Scientist: The target is a MarR family transcriptional regulator from Pseudomonadota.

Target sequence: MTDITSDSVAGRRMSRSSAAQSTTNGASRPQPEDGPQTDLVACVELLFFAYRDFTGGPDAVLEEYGFGRAHHRVLHFVHRNPGLRVADLLDILKITKQSLARVLKQLIDKGFIMQRAGNDDRRERRLFVTAKGGRLADKLSIQQIKHIEAALAKAGPGAAEFARRFLFAMITESDRPRVEALVKLASETRA

Starting minibinder: QSVWSRRNEAIARFLERKYGLEANSEDSIDAVLDEIERRGTLSDDDFEELIEILLDGEEAEEEQ

A model of the two together, with the target as the first chain:
């Protein structure tokens, strides 16, 4: 009369949510191992934790100006792409028109962004950061670059190339050509 | 305190004319823009006009 309940052993195994289990019949738990799926779920969670911590330093800097993440993104892309148009920002950021108007007003009013008319009096208003805006954008970029650099060093040789390929593959497929053109993919990174 | 600029006045007049919402400070302009978003009513033409008003103001001097 063996204590046949393999399940008594399972006391430690306490299948977590395994409703399976009439404990007395613990023999059949044909659950497949979820090795690769478990690793993928871990990646989902790591994206959350990494993003949470990646934004902490920049968020603190921006708070001094009453700015949030949308201000940061506008400032960043205008700084990286002098002469960017408002329509281009909508396409890049995928935010509402009203949200962009508010953020842009605040950046302009506080002297971080300015505009210049195009070559003629067309309605091609082009955006530039001011000297003050460039200093803030650089300060924020330095923090982010240092964070990425430290993480890549811990990830080991070749990590930068694999991380770039992974991040690019995460982008919505129809948007990848636009993103590739916008992101200045560095041929020099290959050197 | 906030400085009520000519640009803010033009924005406030536009918002009152198009949406009937009163704005008399920078904070209330922001609140009106939030309300317009909740209404879902900012047309493409109104957005273009708002951007023109917003950008019609100043070109900040570059520090050399």
């Amino acid at each position: 009369m063996t204590d046949i309940t393999s399940d008594s052993v399972a006391g430690r195994r306490m299948s977590r949510s395994s409703a399976a289990q009439s404990t007395t019949n613990g023999a059949s738990r044909p659950q497949p191992e979820d090795g690769p799926q478990t690793d993928l779920v871990a990646c989902v969670e790591l994206l959350f934790f990494a993003y949470r911590d990646f934004t902490g330093g920049p968020d603190a800097v921006l708070e001094e100006y009453g700015f949030g993440r949308a201000h940061h993104r506008v400032l960043h892309f205008v700084h990286r792409n002098p002469g960017l148009r408002v329509a281009d920002l909508l396409d890049i950021l995928k935010i509402t028109k009203q949200s962009l108007a508010r953020v842009l007003k605040q950046l302009i009013d506080k002297g971080f962004i300015m505009q210049r008319a195009g070559n003629d009096d067309r309605r091609e208003r082009r955006l530039f950061v001011t000297a003050k805006g460039g200093r803030l954008a650089d300060k924020l970029s330095i923090q982010q670059i240092k964070h990425i650099e430290a993480a890549l060093a811990k990830a080991g040789p070749g990590a930068a190339e694999f991380a770039r390929r992974f991040l690019f593959a995460m982008i919505t497929e129809s948007d990848r050509p636009r993103v590739e053109a916008l992101v200045k993919l560095a041929s020099e990174t290959r050197a | 305190q906030s400085v009520w600029s000519r640009r803010n006045e033009a924005i406030a007049r536009f918002l009152e004319r198009k949406y009937g919402l009163e704005a008399n400070s920078e904070d209330s302009i922001d609140a009106v823009l939030d309300e317009i978003e909740r209404r879902g009513t900012l047309s493409d033409d109104d957005f273009e006009e708002l951007i023109e008003i917003l950008l019609d103001g100043e070109e900040a001097e570059e520090e050399q």

Colleague: All structures and outcomes here are model predictions, not experimental measurements.

Scientist: What does the binder edit E52R do?

Colleague: It ranks about level with the starting design, which remains the current lead. On the binder's third helix, E52 forms a salt bridge with target R125. Arginine rests against R125 without that charge pairing, so the bridge seems dispensable here.

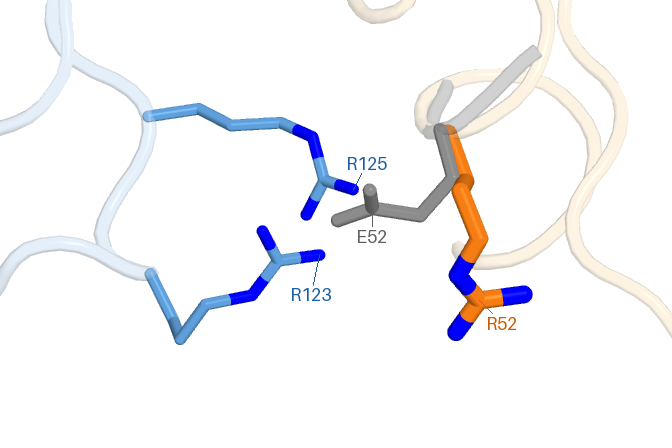
E52R near target R123 and R125, with the old side chain gray, the new one orange and target residues blue. Here and below, any dashes link polar atoms that lie close in one sampled model; the description keeps to bonds found in a majority of the models.

Scientist: What about N8S/E52D?

Colleague: That ranks better and becomes the current lead. In the first helix, S8 preserves the hydrogen bond to target K105, while D52 pairs with both target R122 and R125. The added bridge may help, but the trial doesn't separate the edits.

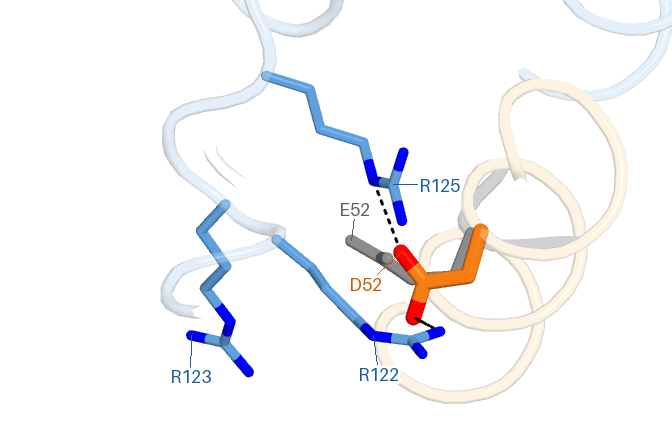
E52D with target R122, R123 and R125.

Scientist: And L50E/E62L?

Colleague: It scores far below the current lead. Binder L50 lies against target A101, whereas E62, in the binder's tail, has no stable partner. The variant cannot be placed reliably on the target. Putting a charge into a hydrophobic contact is a plausible cause.

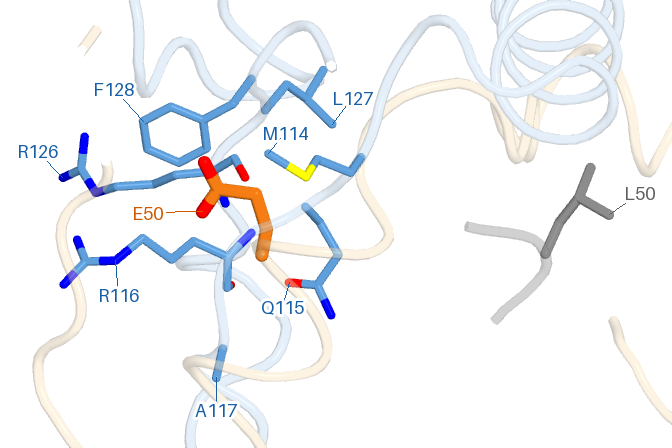
L50E overlaid on the earlier design's pose, with target M114, Q115 and L127 among the residues drawn.

Scientist: How does S8Q/D52R fare?

Colleague: It ranks worse. The edits alter the hydrogen-bond partner of target K105 and put a positive charge where aspartate paired with target R122 and R125. The binding arrangement becomes uncertain. Arginine was tolerated at binder position 52 earlier, so repulsion alone is an incomplete explanation.

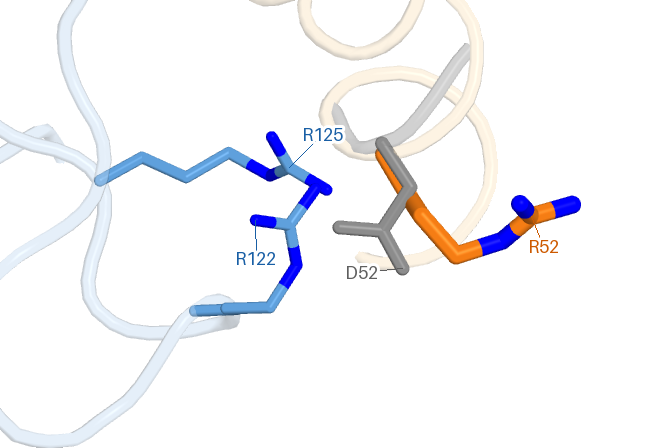
D52R with target R122 and R125.

Scientist: What happens with D30R/F47A?

Colleague: The calculation strongly disfavors it. In the current lead, D30 forms a salt bridge with target R102, and F47 nestles against target V86, L90 and K97. The variant has no dependable placement. Reversing the charge, removing the ring, or both could be responsible.

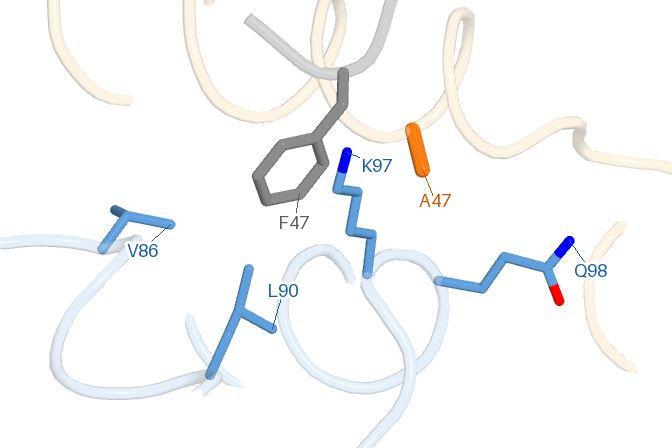
F47A with target V86, L90, K97 and Q98.

Scientist: And L33Q/E58I?

Colleague: That is predicted to impair binding severely. L33, in the binder's second helix, leans on target R102, while binder E58 makes no lasting contact. The new contacts are unresolved, but polar glutamine may suit arginine's hydrocarbon stem less well than leucine does.

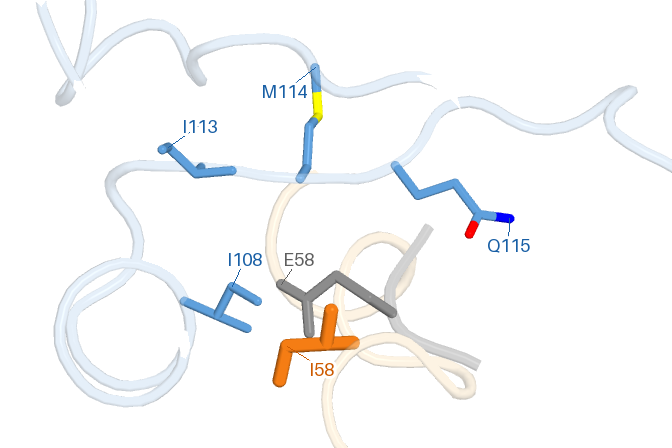
E58I with target I108, I113, M114 and Q115.

Scientist: What does I36K do alone?

Colleague: It scores below the current lead. Binder I36 touches target Q98, but lysine finds no consistent partner. Binder L33 also loses its contact with target R102, and binder E37 its hydrogen bond to target T96, suggesting that lysine unsettles this stretch of helix.

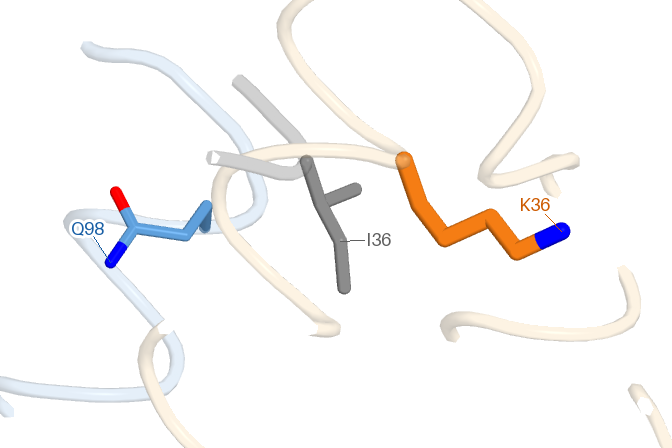
I36K with target Q98.

Scientist: How about T41G?

Colleague: It is favored by the calculation and carried forward. In the loop between the binder's second and third helices, threonine has no regular target contact, and glycine only grazes target Q98. The binder's I36 contact and E37 hydrogen bond disappear, so contacts don't explain the gain. Glycine may let the loop turn more comfortably.

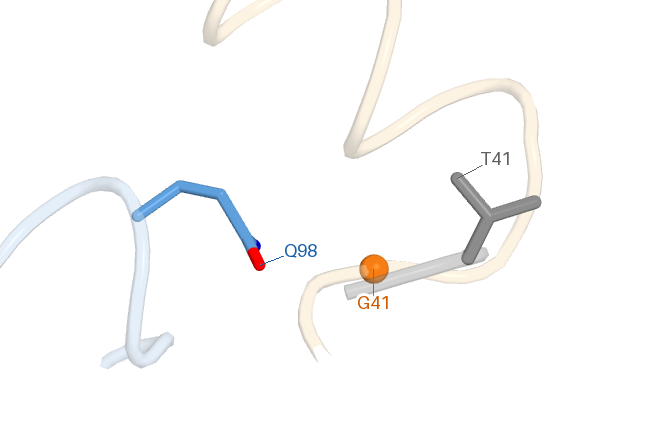
T41G with target Q98.

Scientist: What comes of I51F/D52Q?

Colleague: It ranks far worse. Binder I51 fits against target V86, and binder D52 bridges to target R125. With a bulkier ring and a neutral amide, no clear binding geometry emerges. Crowding is a reasonable suspect, since position 52 has lost its acid before without penalty.

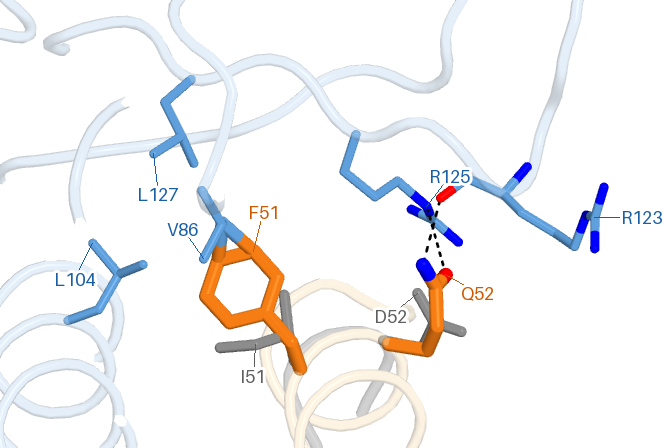
I51F/D52Q with target V86, L104, R123, R125 and L127.

Scientist: And E26V/E37D?

Colleague: That pair is expected to hurt substantially. Valine removes binder E26's unfavorable proximity to target D109, but also its salt bridge with target K105. Binder D37 stays against target Q98 and adds a hydrogen bond. Elsewhere, binder S8 releases target K105 and binder L55 leaves target L127. Losing partners for K105 may outweigh the gains.

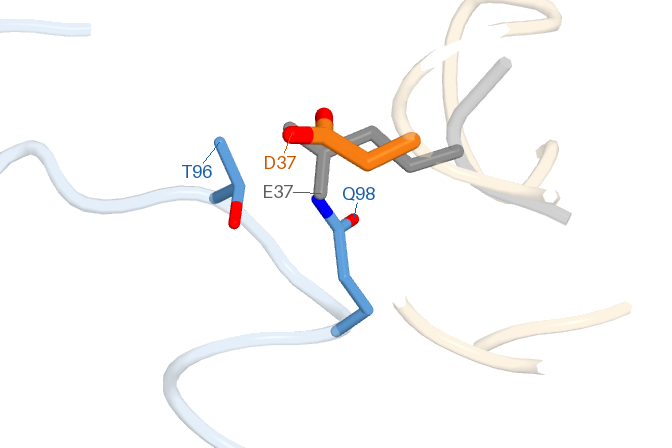
E37D with target T96 and Q98.

Scientist: How does E26D/L55W compare?

Colleague: It is disfavored. Binder D26 keeps glutamate's contacts with target K105 and D109. At binder position 55, tryptophan still meets target Q115 and R125 but trades L127 for R116. It may be too large to settle where leucine sits, though the shorter acid could also matter.

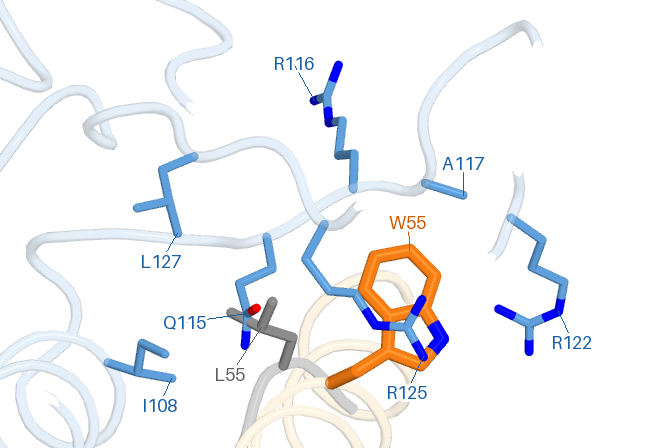
L55W with target residues including Q115, R116, R125 and L127.

Scientist: What about L42M/L55F?

Colleague: This is predicted to improve binding and becomes the current lead. Binder F55 retains target Q115, R125 and L127 and also reaches I108, I113 and M114. Binder M42 stays against target K97 and Q98, its backbone hydrogen bond shifting from Q98 to K97. Binder I36 regains its contact, while S8 loses its hydrogen bond. Fuller coverage of a largely hydrophobic patch could explain the result, although neither edit is isolated.

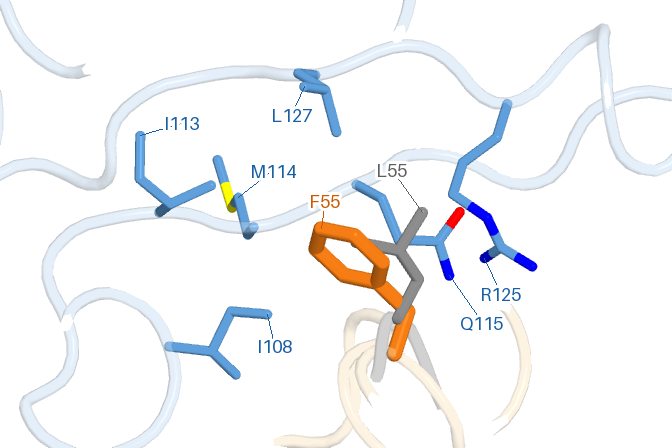
L55F with target I108, I113, M114, Q115, R125 and L127.

Scientist: And E48K?

Colleague: It scores above the current lead and replaces it. Binder E48 rests against target R122, whereas lysine has no persistent contact. The benefit may be indirect: binder S8 and E37 recover hydrogen bonds to target K105 and T96, respectively, and binder D56 gains a salt bridge with target R125.

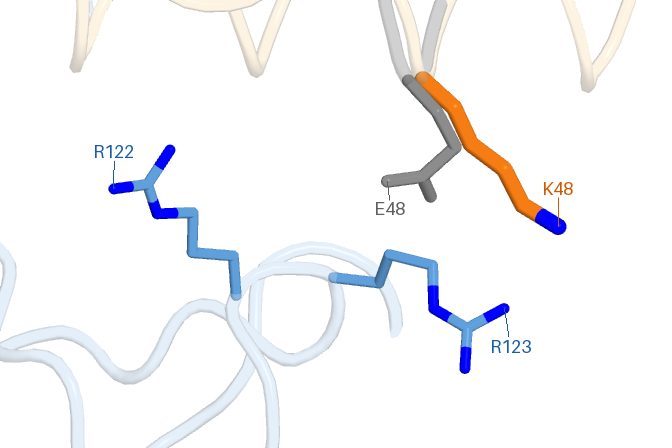
E48K with target R122 and R123.

Scientist: What does S8N/L15F do?

Colleague: It is expected to help, and both edits are kept. The restored asparagine hydrogen-bonds to target K105 just as serine does, and neither residue at binder position 15 steadily touches the target. Binder I29 now meets K105, and binder D56 adds a bridge to target R122. The helices may settle differently, but the edited residues' own contacts offer no explanation.

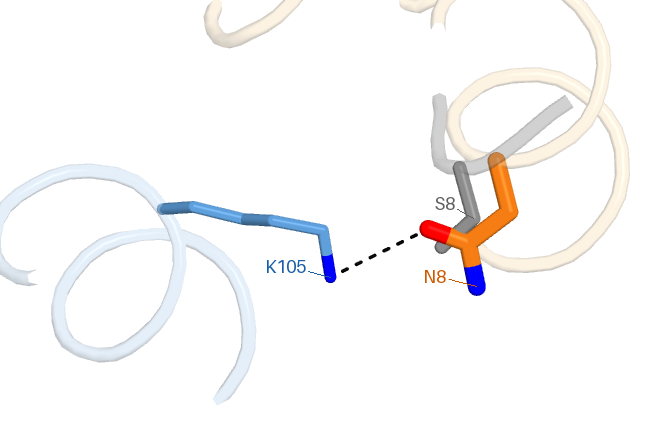
S8N with target K105.

Scientist: How about I29E/E37Q?

Colleague: It ranks far below the current lead. Binder I29 lies along target K105, while binder E37 hydrogen-bonds to target T96 and touches Q98. The variant's position on the target is uncertain. Losing a nonpolar contact or weakening a hydrogen-bond acceptor could each contribute.

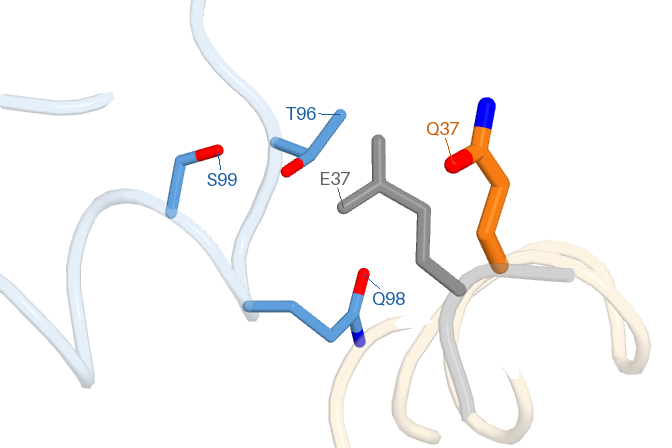
E37Q overlaid on the earlier design's pose, with target T96, Q98 and S99.

Scientist: Which design is best overall?

Colleague: The one carrying L15F/T41G/L42M/E48K/E52D/L55F, with position 8 back to asparagine. It ranks far better than the start, and its interface is predicted with confidence.

Final sequence: QSVWSRRNEAIARFFERKYGLEANSEDSIDAVLDEIERRGGMSDDDFKELIDILFDGEEAEEEQ

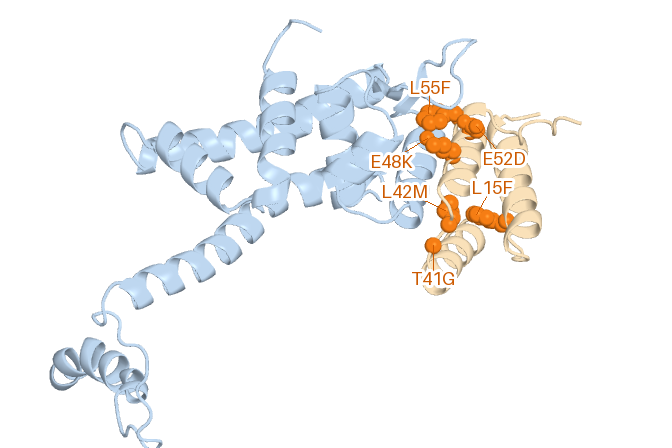
The final complex, with the target pale blue, the binder pale orange and side chains that differ from the start as orange spheres.

Scientist: So what does this target want from a binder?

Colleague: The predictions favor a hydrophobic face bordered by acids. On the binder's third helix, F47 and I51 cover the area around target V86, L54 meets target L104 and K105, and F55 spans the patch including target I108 and L127. Binder acids complement the target's positive residues: E26 with K105, D30 and D34 with R102, D44 with K97, and D52 and D56 with R125.

The favored binder also keeps nonpolar side chains at 29, 33, 36, 42 and 50, glycine at 41, hydrogen-bonding groups at 8 and 37, and R7 opposite target D109. The predictions argue against lysine at binder position 36 and, less directly because the edits came in pairs, against polar replacements at 29, 33 or 50, removing the ring at 47, phenylalanine at 51, tryptophan at 55, or altering the acids at 26, 30 and 37. Charge preferences appear local: despite the target's basic surface, arginine is tolerated at binder position 52, and lysine is favored at 48.